The surface this binder covers lies mostly along two helical stretches of a thioredoxin domain-containing protein from Acidithiobacillaceae, with a few loop residues alongside. It mixes a tryptophan and several leucines with charged glutamate and arginine side chains.

Target sequence: MVQKVSELGFWQRMSESRDWVILFFSSAGCASCKHWRRLLSEYERQRSDLVVWEVDAGIDMGLTREFEVYHLPALFLFRDGRYQRPIQVEARLPALDAWLKAREQWPAEELP

The starting design is a 79-residue minibinder: DYYYDRFYDHYDAFKRYLGQGDTDRALEQFRLVVNVVQEKTGLDLDRYYDKMRDLLYRGDYPKNELRIIVFSLFHILKQ

The two are predicted to dock like this:
């Protein structure tokens, strides 16, 4: 289930995570975000080791600026509370699954 | 916003110096981040500078702990 999260306490909560986290930036006026939300909700149900955290880009401007989000939707991958990389893949579940599985052992990138 | 812009000017410079390995100049900029928040709020926030200094000299520190300190200050600024 896609959880809404806010920038208050975000980094503490992330530091405690033992999961794969997909960080999903969205807004109410973003039509493609609705499609991604449905896709991510389904993916989360398929993987017990993965959760999706949704951030409202119009409300949580501190996080939005920190991740340099200029276009919505924006997606980022974390593992065990550590930033991995941006997710750049077509909005199809097999594509997302293949993309993530191919990169599970890649070294983490630096957050900008 | 006058304080918001100054906060981010110094935070951006902090990140830049830290990325260059210049911890001393990074901490000079972080002092200025703290000063911006103290100026707006009237609060004594020196503990946040001390926490950042101790964190950066620890060496192999978790990056999330750096951001915990920064976002705590940002939250106070937004009050």
């Amino acid at each position: 289930m896609v959880q809404k999260v806010s920038e208050l306490g975000f980094w503490q909560r992330m530091s405690e995570s033992r999961d794969w986290v997909i960080l999903f930036f969205s807004s109410a006026g973003c039509a493609s975000c609705k499609h991604w939300r449905r896709l991510l909700s389904e993916y989360e149900r398929q993987r017990s080791d993965l959760v999706v955290w949704e951030v409202d880009a119009g409300i949580d401007m501190g996080l939005t600026r920190e991740f340099e989000v200029y276009h919505l939707p924006a997606l980022f991958l974390f593992r065990d509370g550590r930033y991995q990389r941006p997710i750049q893949v077509e909005a199809r579940l097999p594509a997302l699954d293949a993309w993530l599985k191919a990169r599970e052992q890649w070294p983490a990138e630096e957050l900008p | 916003d006058y304080y918001y812009d100054r906060f981010y000017d110094h935070y951006d410079a902090f990140k830049r110096y830290l990325g260059q390995g210049d911890t001393d100049r990074a901490l000079e900029q972080f002092r200025l981040v703290v000063n911006v928040v103290q100026e707006k709020t009237g609060l004594d926030l020196d503990r946040y500078y001390d926490k950042m200094r101790d964190l950066l000299y620890r060496g192999d520190y978790p990056k999330n702990e750096l951001r915990i300190i920064v976002f705590s200050l940002f939250h106070i600024l937004k009050q």

All structures and binding outcomes here are computational estimates, and none has been measured.

The binder's first helix faces target R65 and E66. Its fourth helix lies across target W11 and G62, also reaching E7, L8 and E66. Each mutant makes one substitution in the best design so far and is compared with that design.

## Mutant 1: Y8S

The binder bearing Y8S is predicted to fall far behind the starting design. Y8, in helix 1, rests against target R65, and with serine there the binder has no reliably modelled position on the target. Serine is probably too small to replace the broad ring against the arginine. Y8 stays.

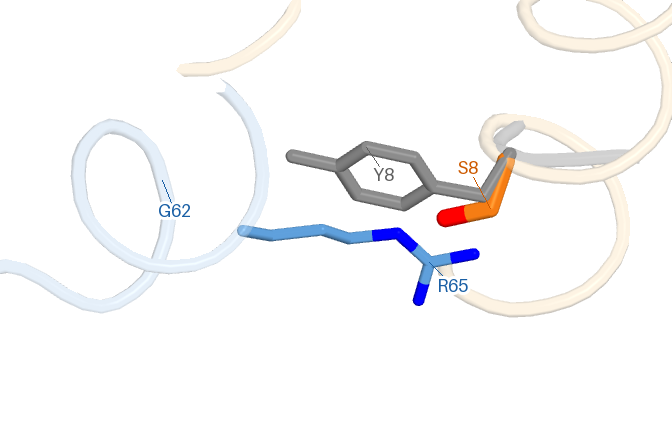
Y8S laid onto the earlier design's pose near target G62 and R65, with the old side chain gray, the new one orange and target residues blue. Only one of the repeated predictions is pictured each time, with dashes for its possible hydrogen bonds; a bond that most other predictions lack is treated as absent in the text.

## Mutant 2: F74R

F74R is flagged for a large predicted affinity gain. In helix 4, F74 sits against target G62. Arginine keeps that contact and also reaches target E7, lying against it and forming a salt bridge. Its long, positively tipped side chain seems to serve both neighbours, and F74R is carried forward.

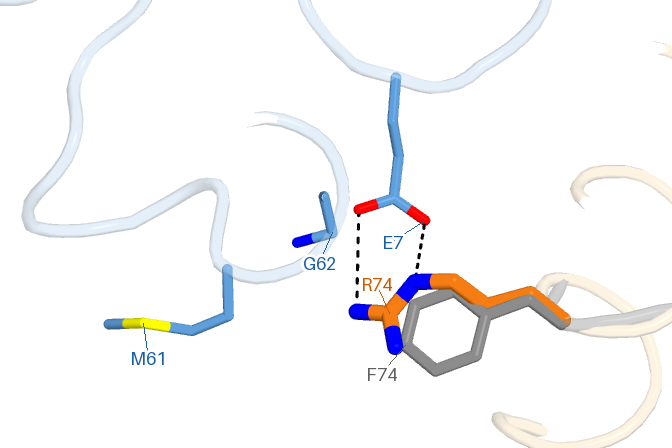
F74R with target E7, M61 and G62.

## Mutant 3: R67L

If we introduce R67L, we can expect roughly steady binding. R67, in helix 4, contacts target W11, E66 and L111 and forms a salt bridge with E66. Leucine retains only the packing against W11 and E66, suggesting that this matters more here than the charge. With no clear gain, R67 stays.

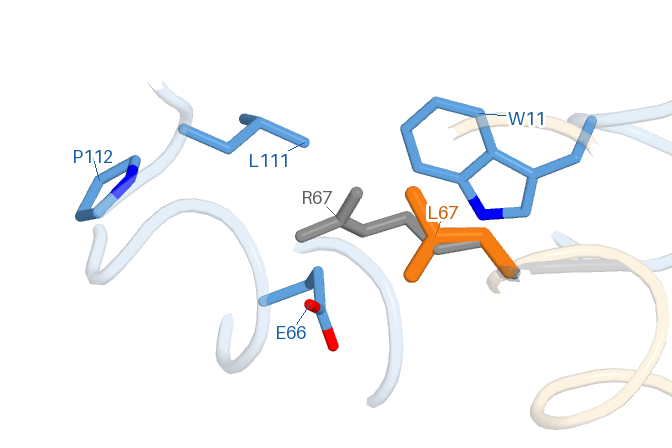
R67L with target W11, E66, L111 and P112.

## Mutant 4: R67W

In the R67W mutant, the modelled interaction is greatly weakened. Arginine fits among target W11, E66 and L111, but tryptophan leaves the binder's placement uncertain. Its rigid double ring may be too bulky for that space, and we keep R67.

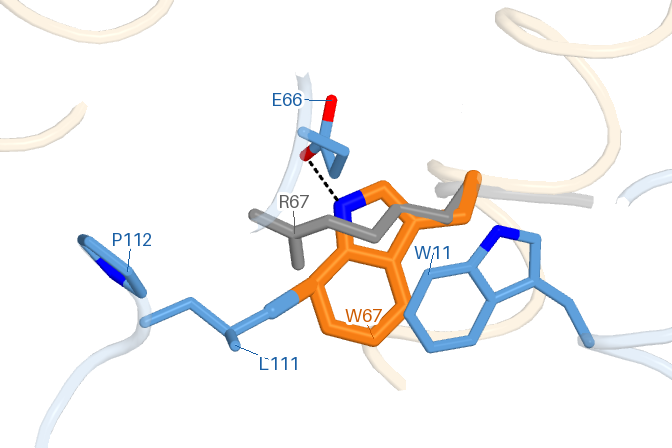
R67W beside target W11, E66, L111 and P112.

## Mutant 5: R67F

The binder bearing R67F is predicted to perform far below the best design so far. No dependable arrangement replaces arginine's contacts with target W11, E66 and L111. Since leucine is tolerated, the ring's shape is a likelier cause than the lost charge. R67 remains.

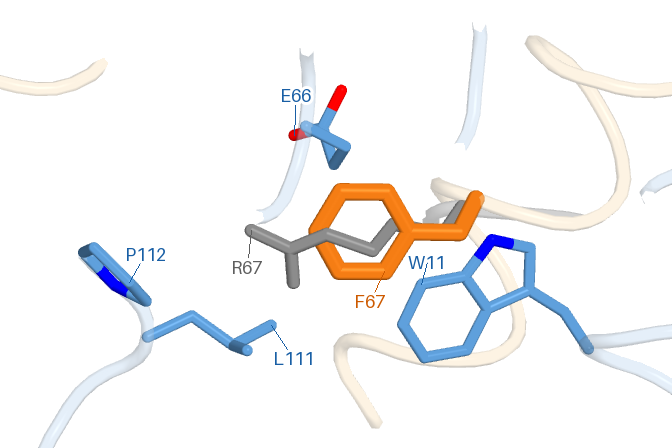
R67F among target W11, E66, L111 and P112.

## Mutant 6: G19R

G19R is flagged for a predicted affinity gain. G19, in helix 1, has no consistent target contact, while arginine just grazes target P112. Binder R74 also stops packing against target E7, though their salt bridge survives. These contacts don't explain the gain; arginine may simply support the helix better than flexible glycine. G19R joins F74R.

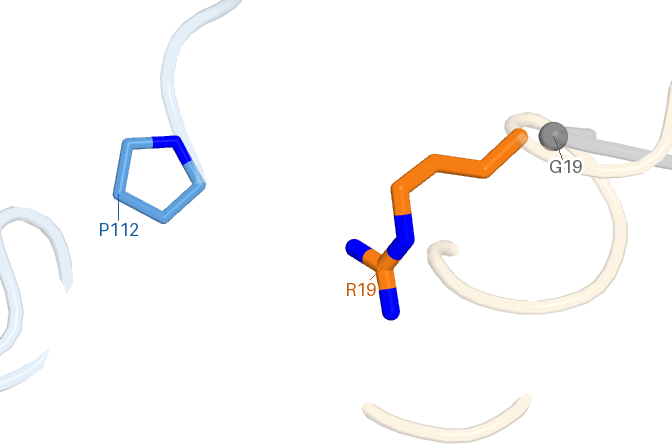
G19R with target P112.

## Mutant 7: F71Y

If we introduce F71Y, we can expect much looser binding. F71, in helix 4, nestles among target E7, W11, G62, L63 and E66, and tyrosine yields no convincing complex. This enclosed spot may offer neither room nor a hydrogen-bond partner for the added hydroxyl. F71 stays.

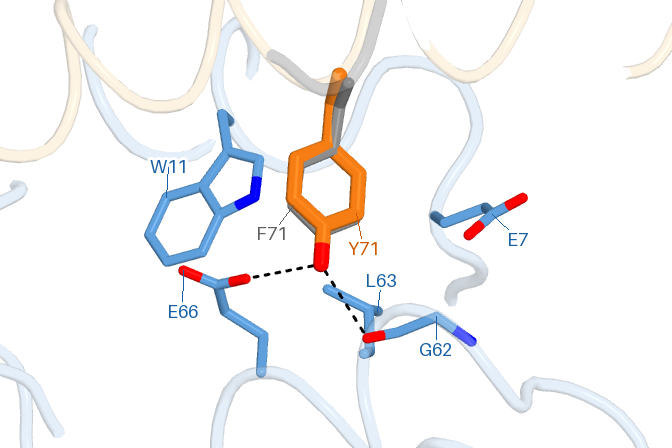
F71Y with target E7, W11, G62, L63 and E66.

## Mutant 8: Y11R

With Y11R, the computed interaction is sharply weakened. Binder Y11, in helix 1, leans on target E66 and hydrogen-bonds to it. Arginine could in principle pair with that glutamate, yet the binder can no longer be placed with confidence. Losing the ring, or bringing positive charge near target R65, may be responsible. We keep Y11.

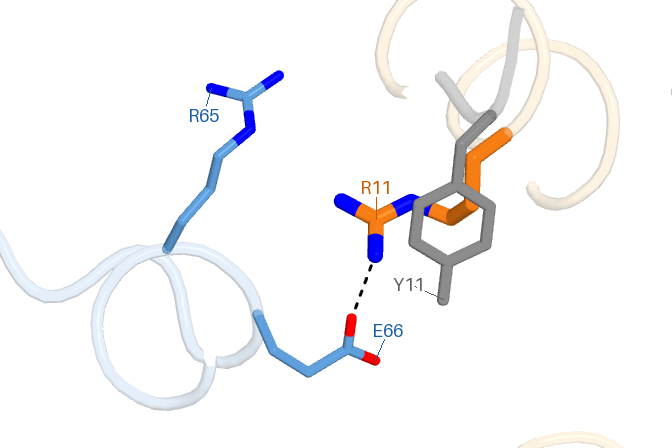
Y11R beside target R65 and E66.

## Mutant 9: R67Y

The binder bearing R67Y is predicted to underperform the best design so far. Tyrosine still contacts target W11, E66 and L111, but loses the salt bridge. It fares less badly than the other aromatics, though a rigid ring again seems an awkward fit. R67 is retained.

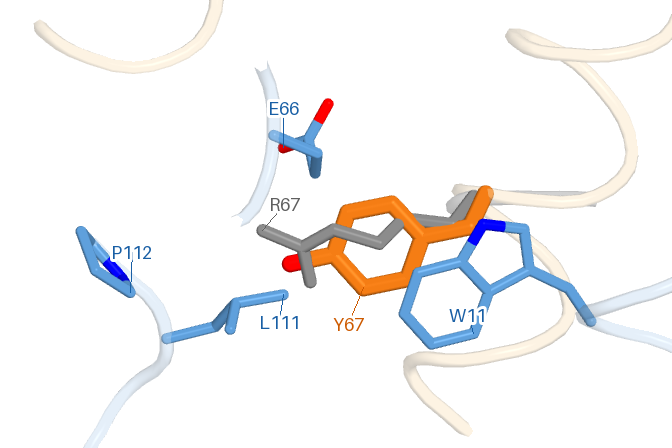
R67Y with target W11, E66, L111 and P112.

## Mutant 10: N64Y

N64Y is flagged for a predicted affinity loss. N64, in helix 4, touches target W11 and hydrogen-bonds to the backbone of target G81. Tyrosine instead lies against S15 and G81, while binder P62 gains contact with target R82. The new packing apparently cannot replace the asparagine's interactions, so N64 stays.

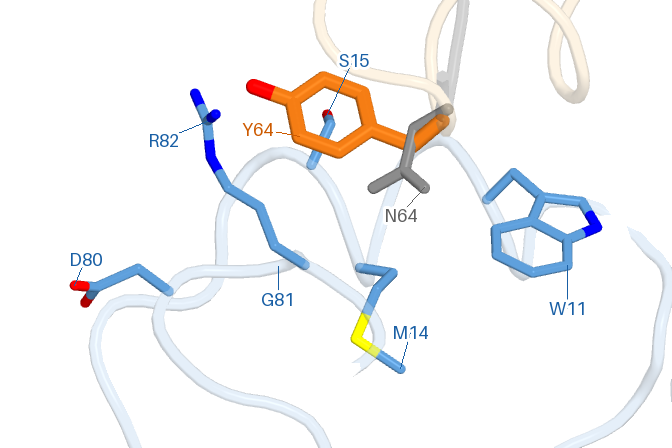
N64Y near target W11, S15, G81 and R82.

## Mutant 11: Y4M

If we introduce Y4M, we can expect tighter binding. Y4, in helix 1, only brushes target R65, and methionine makes no lasting target contact, so the contacts leave this gain unexplained. Y4M is carried forward with G19R and F74R.

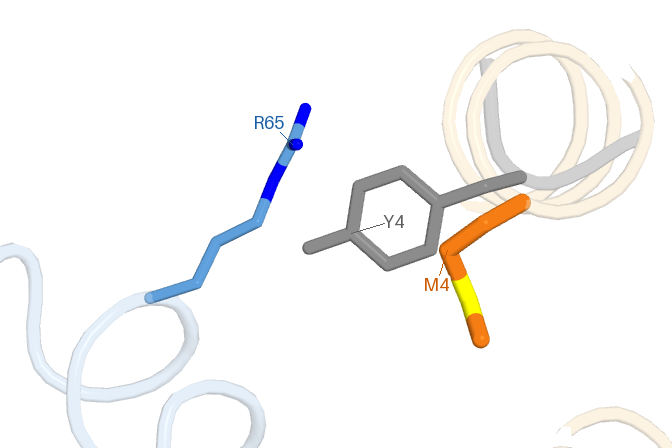
Y4M with target R65.

## Mutant 12: R74E

In the R74E mutant, the predicted interaction is much weaker. R74 forms a salt bridge with target E7 and rests on G62, whereas glutamate gives no trustworthy binding geometry. The reversed charge probably turns attraction to E7 into repulsion. R74 stays.

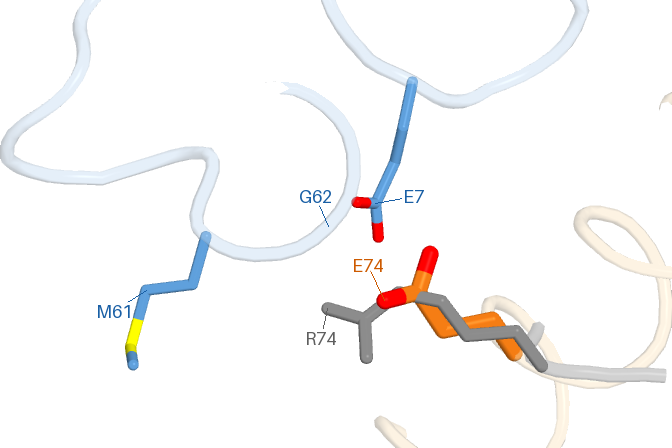
R74E beside target E7, M61 and G62.

## Mutant 13: N64D

The binder bearing N64D is predicted to trail the best design so far by a wide margin. Aspartate only skims target W11 and G81, and the backbone hydrogen bond disappears. Although similar in size to asparagine, it swaps a hydrogen-bond donor for a negative charge, which likely suits this spot poorly. We keep N64.

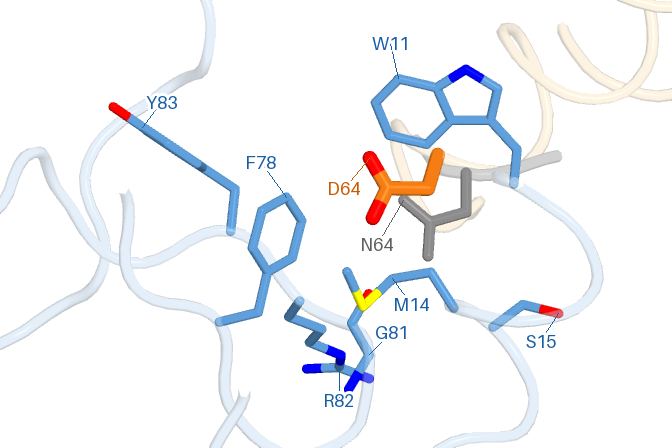
N64D near target W11, M14, S15 and G81.

## Mutant 14: R67L

R67L, now alongside Y4M and G19R, is flagged for little predicted change in affinity. Leucine again holds on to target W11 and E66 while giving up L111 and the salt bridge. A non-aromatic hydrocarbon chain appears sufficient, but brings no advantage, so R67 remains.

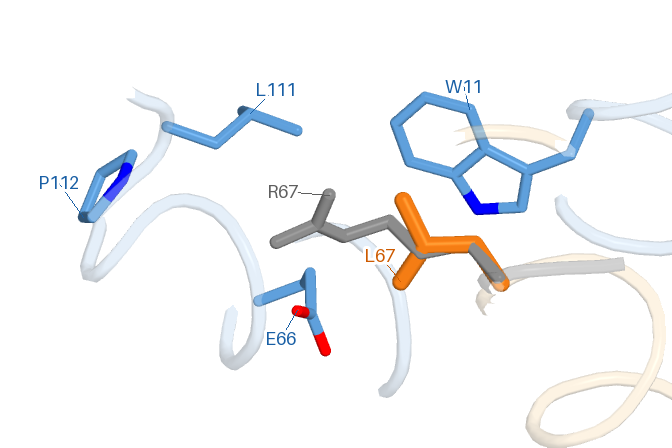
R67L among target W11, E66, L111 and P112.

## Mutant 15: K78M

If we introduce K78M, we can expect about the same binding. K78, in helix 4, forms a salt bridge with target E7 in the starting design, but by now makes only glancing contact, as does methionine. Its charge may matter little with binder R74 engaging E7. K78 stays.

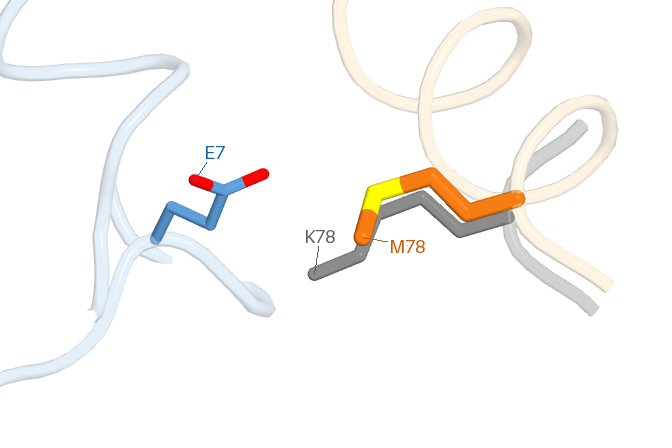
K78M with target E7.

## Mutant 16: F71I

With F71I, the modelled interaction is greatly weakened. Phenylalanine touches target E7, W11, G62, L63 and E66, while isoleucine leaves the binding arrangement unresolved. Being hydrophobic seems insufficient: the shorter, branched side chain probably cannot fill the ring's space. F71 is retained.

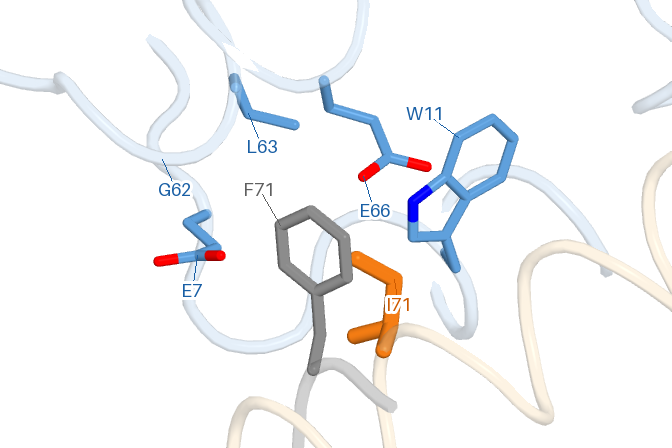
F71I among target E7, W11, G62, L63 and E66.

## Mutant 17: N64S

The binder bearing N64S is predicted to do worse than the best design so far. Serine makes only faint contact with target W11 and S15 and lacks the hydrogen bond to G81. Binder R67 also loses its packing against target E66. Serine is probably too short to do asparagine's job, so N64 stays.

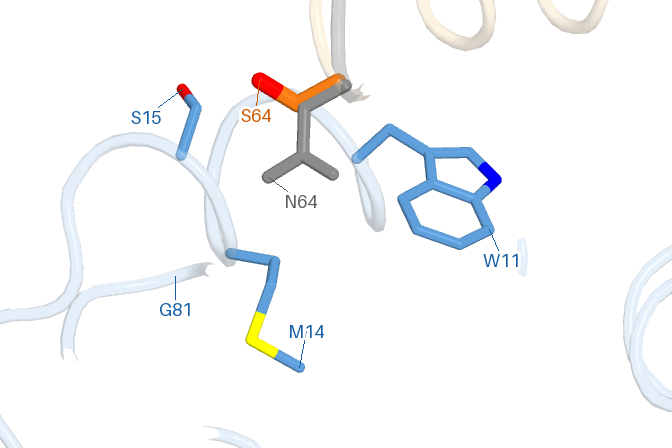
N64S with target W11, M14, S15 and G81.

## What this target wants

The best design overall carries Y4M, G19R and F74R, and is predicted to bind far better than the start.

Its sequence: DYYMDRFYDHYDAFKRYLRQGDTDRALEQFRLVVNVVQEKTGLDLDRYYDKMRDLLYRGDYPKNELRIIVFSLRHILKQ

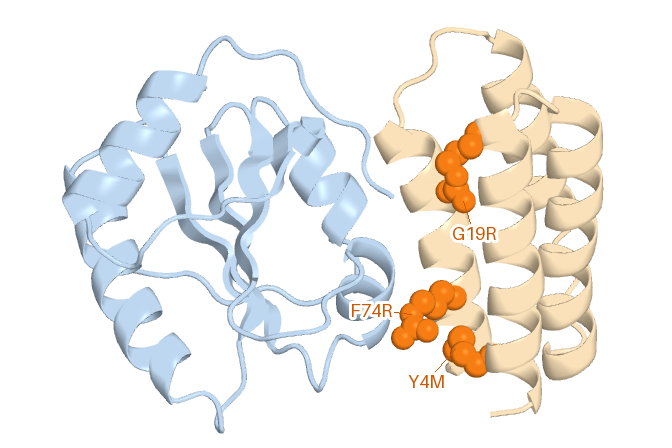
The whole final complex, with the target pale blue, the binder pale orange and side chains that differ from the start as orange spheres.

On binder helix 4, the predictions favor phenylalanine at 71, set among target W11, G62 and L63, and arginine at 74, paired with target E7. They favor asparagine at 64, which reaches both target W11 and the G81 backbone. Position 67 accepts arginine or leucine, and 78 lysine or methionine. Binder I68 contacts target W11 and Q12, and binder H75 contacts target L8, but neither is varied here.

On helix 1, the predictions favor tyrosines at 8 and 11, against target R65 and E66 respectively. Binder D12, also untested, adds a salt bridge to R65. Methionine at 4 and arginine at 19 are preferred despite having little direct contact.

The predictions argue against aromatic rings at 67, negative charge at 64 or 74, and trading the tyrosines for serine at 8 or arginine at 11. They also disfavor tyrosine or serine at 64 and tyrosine or isoleucine at 71, two positions where the target appears to need a close match in both shape and chemistry.